# Side-chain replacements in a minibinder against an archaeal MoaD/ThiS family protein

## The starting interface

The starting design was a 91-residue minibinder directed at a MoaD/ThiS family protein from Archaea. All structures and effects on binding reported here were computed, not measured.

Target sequence: MESIRITFKNPRRGEPITVEVGRNSKLEEAIRKAGYLPGGVVVLKGSRPVPHVERVEEGEYTLIEVASGG

Starting design: NEEIEEEIERIKAEIKAALKLMRYLIRGAGLSDEEIELGIAISKELIKLLKKLIEVTGVDLKILRGMIEFYENYLEKLEEERKERKKKKKQ

Two binder helices lay across target strands and their neighboring loops. On the first helix, Ala13 and Ala18 met target Pro51 and Pro49, and Glu14 formed a salt bridge with target Arg48. Binder Lys20 hydrogen-bonded to the target backbone around Gly39, while binder Leu21, Tyr24, Leu38 and Ile42 covered a hydrophobic patch of target Val42, Leu44, Ile64 and Val66. Target Arg12 made a hydrogen bond with binder Tyr24 and a salt bridge with binder Glu35.

## The connecting loop and the Arg48 salt bridge

The S32I mutant was predicted to be a far tighter binder than the starting design. Ser32, in the binder's loop between the helices, had made no steady target contact, whereas isoleucine rested against target Pro11 and Arg12, probably burying their nonpolar carbons. Target Arg12 also exchanged its hydrogen bond to binder Tyr24 for one to the backbone of binder Gly30. S32I was carried forward.

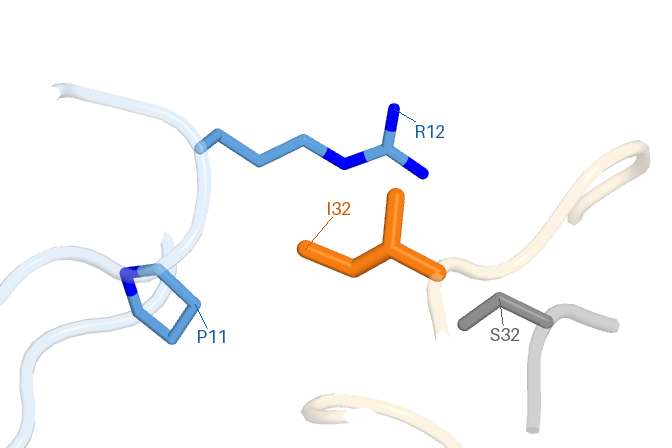
S32I beside target Pro11 and Arg12, with the old side chain gray, the new one orange and target residues blue. Here and below, any dashes link polar atoms that lie close in one sampled model; the text follows the consensus of the predictions, so the two can differ.

With E14D, the predicted hold on the target loosened sharply, and the mutant could not be placed reliably. Binder Glu14 had lain against target Pro51 and paired with Arg48, despite the like charge of target Glu54 nearby. Aspartate keeps the charge but is one carbon shorter, so reach may have been the problem.

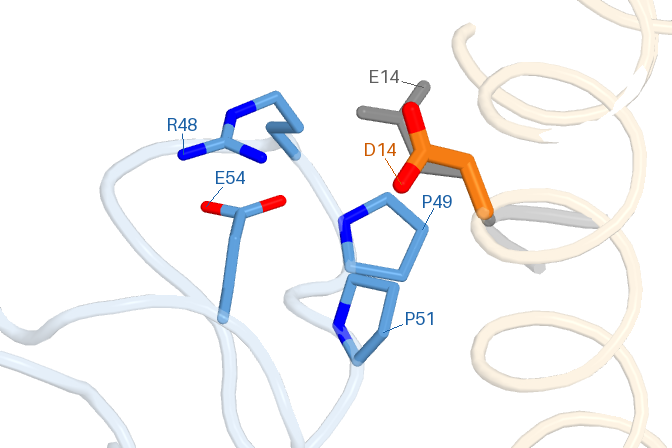
E14D laid onto the earlier design's pose, with target Arg48, Pro49, Pro51 and Glu54.

## The helices over the target's strands and prolines

With I42V, the binder was expected to bind more tightly than the best design so far. Ile42, on its second helix, had touched target Leu44; the smaller valine met Pro49 instead. Binder Ala17 also reached that proline, and Lys20 regained a hydrogen bond to the target's Val41 backbone. The helices may have settled slightly differently, although other contacts were lost. I42V was retained.

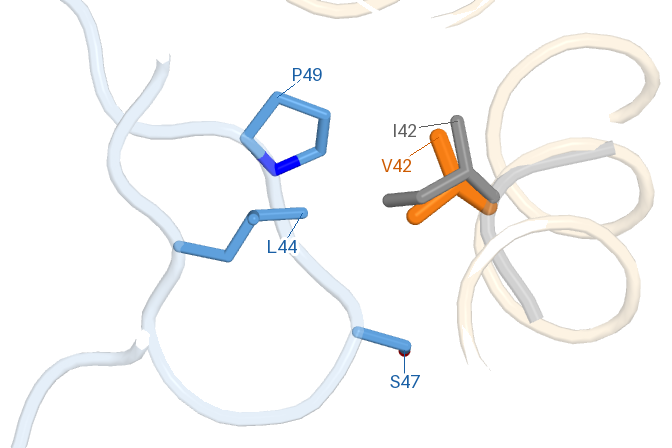
I42V with target Leu44, Ser47 and Pro49.

With A17V and V42A in place, the target was predicted to be engaged about as well as before. Valine at binder position 17 extended the contact from target Pro49 to Val50 and Pro51, while alanine at 42 left Pro49 and only grazed Leu44. A gain and a loss may have cancelled, and neither replacement was kept.

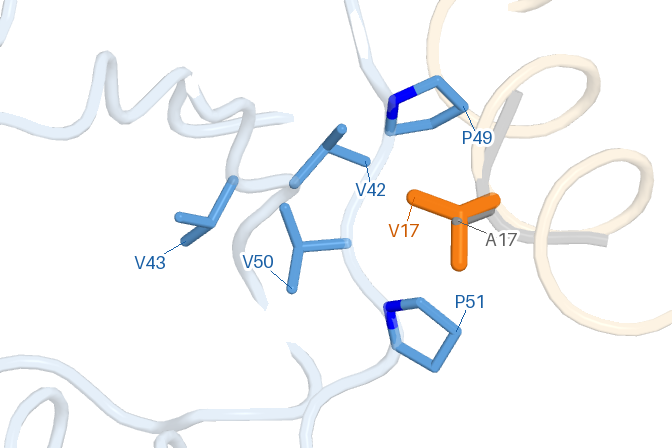
A17V with target Val42, Val43, Pro49, Val50 and Pro51.

L38F left the binder sticking about as before in the model. Binder Leu38 had contacted target Ile64, and the larger phenylalanine also covered Leu44 and Thr62. The wider contact brought no evident benefit, so leucine stayed.

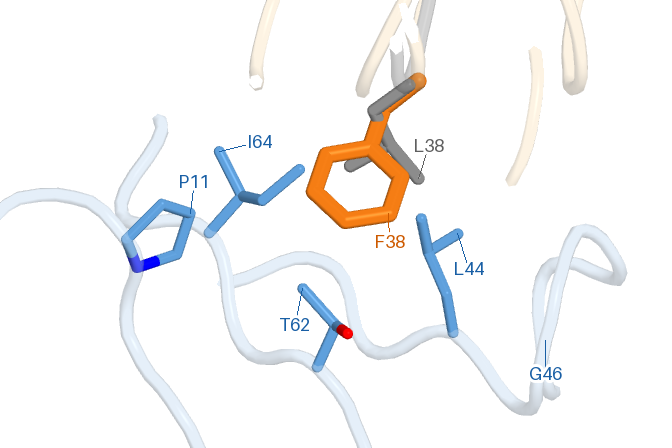
L38F with target Pro11, Leu44, Gly46, Thr62 and Ile64.

The mutant combining Y24A and E35M was predicted to bind far worse than the best design so far and had no dependable pose. It lacked both the binder's ring over target Ile64 and Val66 and the charge that had paired with target Arg12. Either loss could have been responsible.

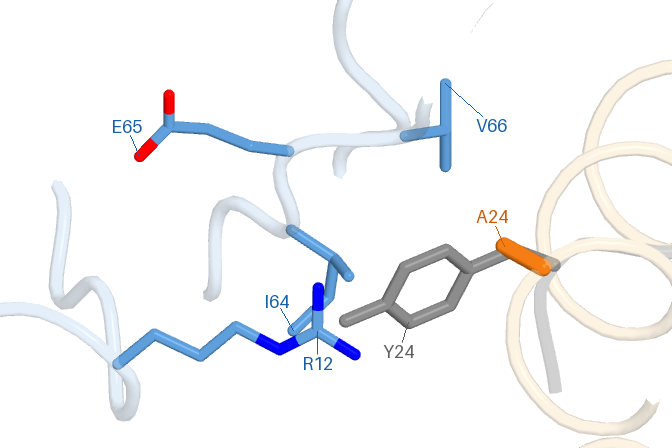
Y24A with target Arg12, Ile64, Glu65 and Val66.

A13M gave a binder computed to be about as tight as the best design so far. Methionine, on the first helix, kept alanine's contact with target Pro51 and reached Val53 as well. This position apparently had room for a longer side chain without needing one, and the replacement was not adopted.

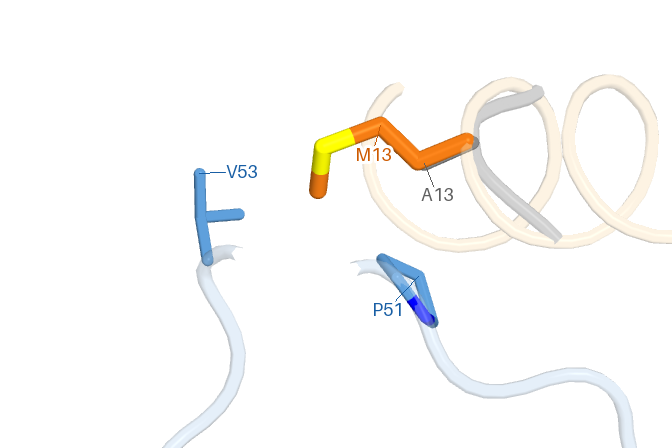
A13M with target Pro51 and Val53.

With Y24M alone, the modelled hold weakened greatly, and no trustworthy complex emerged. Methionine is hydrophobic but flexible, and it probably could not supply the flat, rigid surface that binder Tyr24 had presented to target Ile64 and Val66.

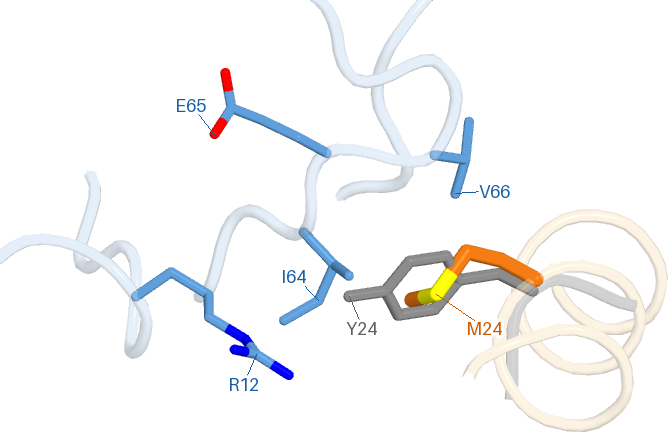
Y24M with target Arg12, Ile64, Glu65 and Val66.

With A17L and L38I, the binder was expected to bind more tightly. Binder Leu17 spanned target Pro49, Val50 and Pro51, where alanine had reached only Pro49. Binder Ile38 merely brushed target Pro11, Leu44, Thr62 and Ile64, but binder Leu21 and Val42 both gained contact with Leu44. Better filling of the space beside the prolines was a plausible cause, although neither replacement was tested alone. Both were carried forward.

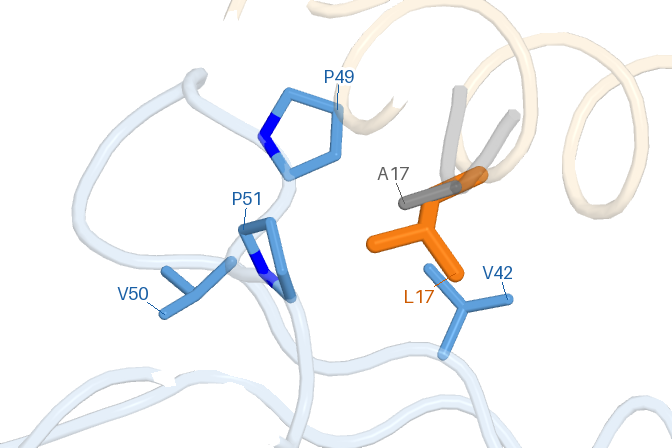
A17L with target Val42, Pro49, Val50 and Pro51.

## Around target Val66 and Arg12

With Y24H in place, the target was engaged about as well as by the best design so far, according to the prediction. Histidine lost tyrosine's contact with target Ile64 but stayed against Val66 and hydrogen-bonded to the Glu65 backbone. A smaller, more polar ring thus seemed sufficient, though tyrosine was kept.

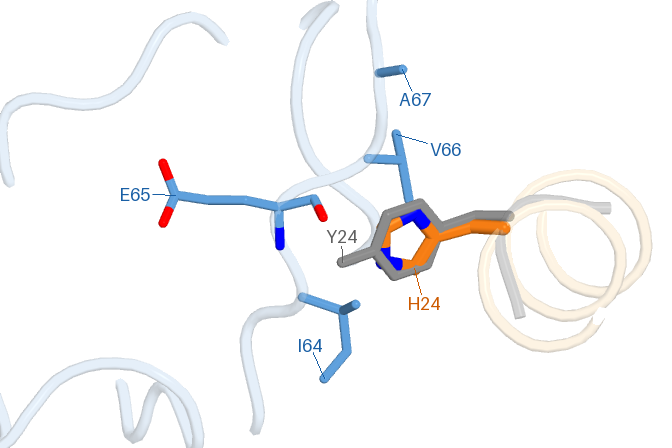
Y24H with target Ile64, Glu65, Val66 and Ala67.

I32D made the binder stick far less tightly in the model. Aspartate made no lasting contact with target Pro11 or Arg12, and the hydrogen bond from the backbone of binder Gly30 to Arg12 disappeared. Together with the earlier serine, this suggested that the site favored nonpolar bulk, even beside a positively charged arginine.

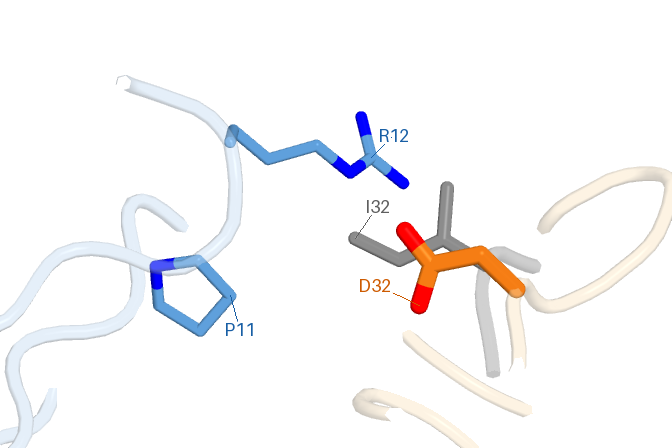
I32D with target Pro11 and Arg12.

The K20R and E34A mutant was judged about equivalent in predicted binding and was set aside. Like lysine, binder Arg20 hydrogen-bonded to the target's Gly39 backbone and lay along Val42 and Val66. Alanine at binder position 34 kept only a trace of glutamate's contact with target Pro11, which therefore appeared dispensable.

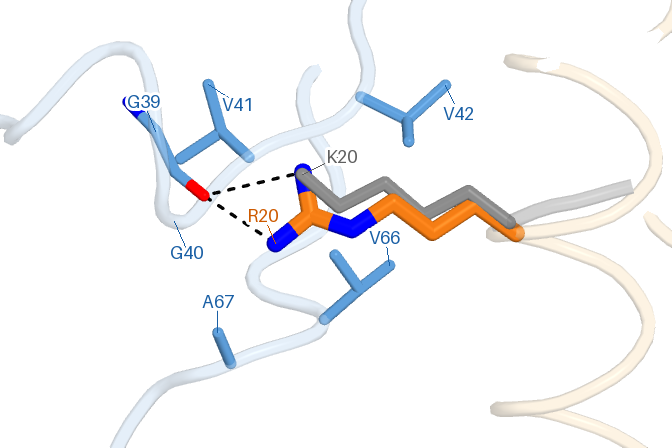
K20R with target Gly39, Gly40, Val41, Val42, Val66 and Ala67.

Combining K20R with Y24H produced a binder predicted to be about as tight as the best design so far. Binder Arg20 added a hydrogen bond to the target's Ala67 backbone, while His24 touched Val66 without bonding to Glu65. Histidine therefore seemed acceptable even without that bond. The pair was not retained.

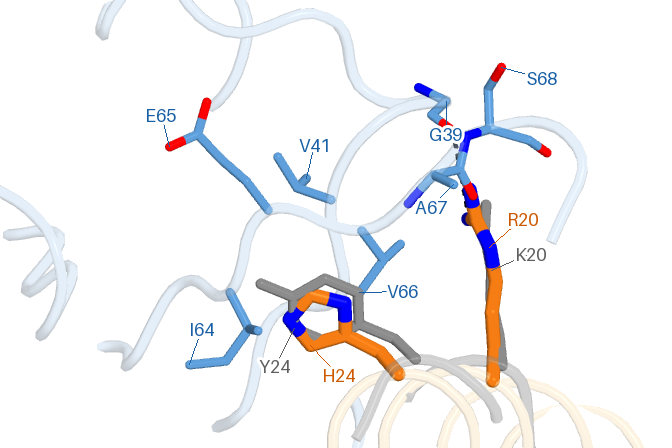
K20R and Y24H with target Gly39, Val41, Ile64, Glu65, Val66, Ala67 and Ser68.

With Y24M and L31N, the predicted hold loosened. Binder Met24 touched target Val66 but not Ile64, and loop position 31 only skimmed target Arg12 before and after. Histidine had also given up Ile64 without penalty, so the missing ring was a likelier cause than that contact. The loss was milder than for Y24M alone, but both the parent design and position 31 differed.

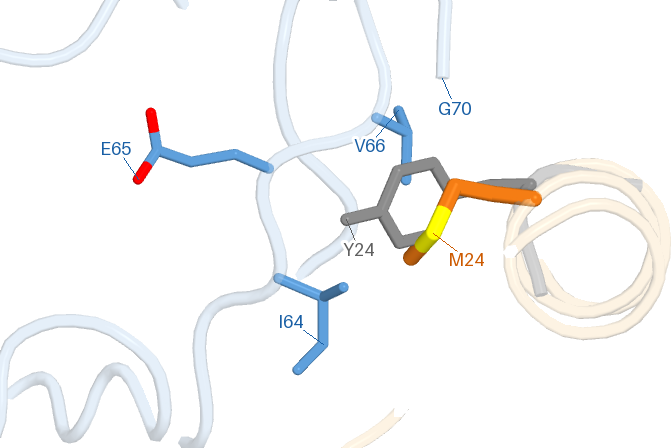
Y24M with target Ile64, Glu65, Val66 and Gly70.

## Charged positions along the helices

With K20R alone, the binder was expected to bind about as tightly as before. Arginine reproduced lysine's hydrogen bond to the target's Gly39 backbone and its contacts with Val42 and Val66. These long, basic side chains appeared interchangeable, and lysine remained.

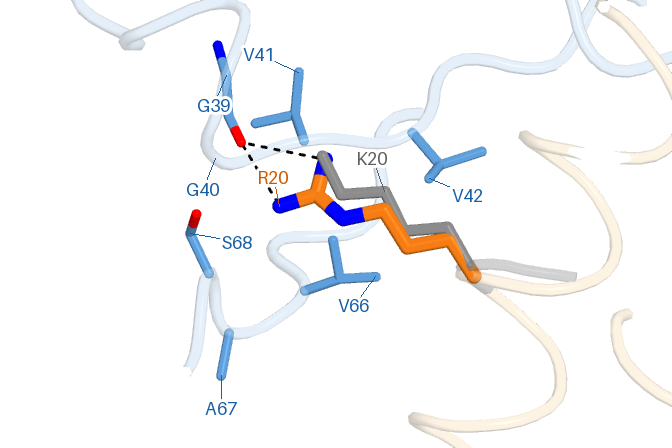
K20R with target Gly39, Gly40, Val41, Val42, Val66, Ala67 and Ser68.

With E35Q and E45D in place, predicted engagement was far worse, and the binder's position became uncertain. Glutamine removed the charge with which binder Glu35 had paired with target Arg12, and aspartate shortened the side chain that had reached target Ser47. Both mutants that neutralized position 35 fared badly, pointing to the salt bridge, but each carried a second replacement.

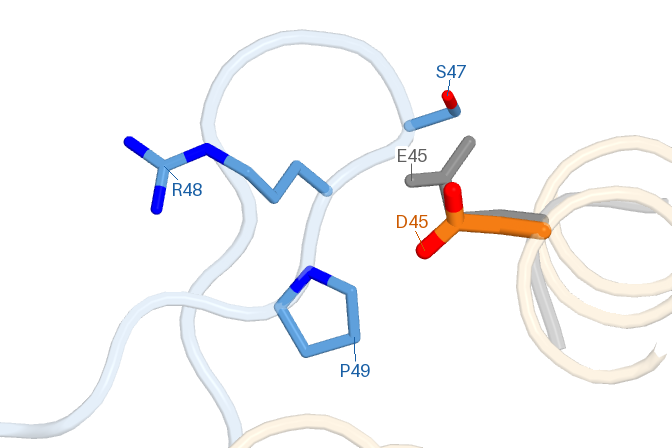
E45D with target Ser47, Arg48 and Pro49.

K20D with V42I left the modelled binder sticking much as before, and neither was adopted. Binder Asp20 lost the hydrogen bond to target Gly39 and scarcely reached Val42 and Val66, while binder Ile42 met target Pro49 rather than Leu44. The contacts did not explain why these losses were tolerated; the earlier advantage of valine may have depended on its surroundings.

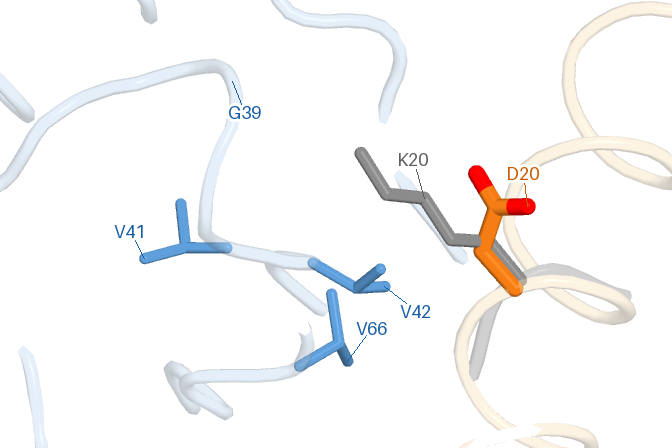
K20D with target Gly39, Val41, Val42 and Val66.

## What the predictions favored

The best design overall carried A17L, S32I, L38I and I42V. It was predicted to bind far better than the starting design, with a confidently modelled interface.

Final design: NEEIEEEIERIKAEIKLALKLMRYLIRGAGLIDEEIEIGIAVSKELIKLLKKLIEVTGVDLKILRGMIEFYENYLEKLEEERKERKKKKKQ

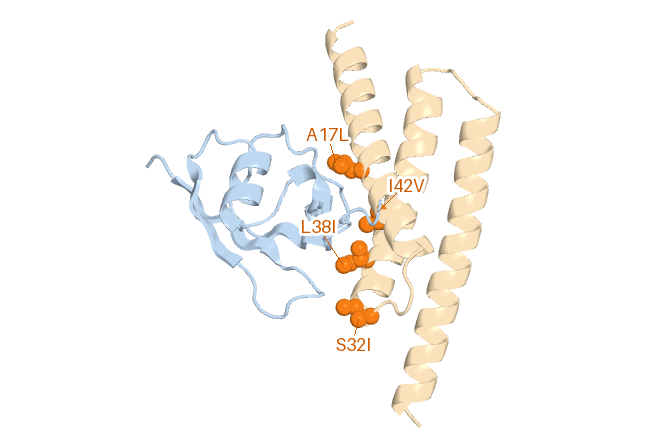
The whole final complex, with the target pale blue, the binder pale orange and side chains that differ from the start as orange spheres.

The predictions most clearly favored a hydrophobic side chain at binder position 32 against target Pro11 and Arg12, a full-length glutamate at 14 for target Arg48, and a ring, tyrosine or histidine, at 24 over target Val66. Less directly, they supported glutamate at 35 for target Arg12 and leucine at 17 along target Pro49 to Pro51, accompanied by isoleucine at 38. Binder Leu21, never varied, and a modest aliphatic residue at 42 covered the target's hydrophobic strands.

Binder positions 13, 20 and 34 appeared tolerant, and extra bulk at 13 or 38 offered no predicted gain. The changes to avoid were shortening Glu14, placing a small polar or acidic residue at 32, removing the ring at 24 and, probably, neutralizing Glu35.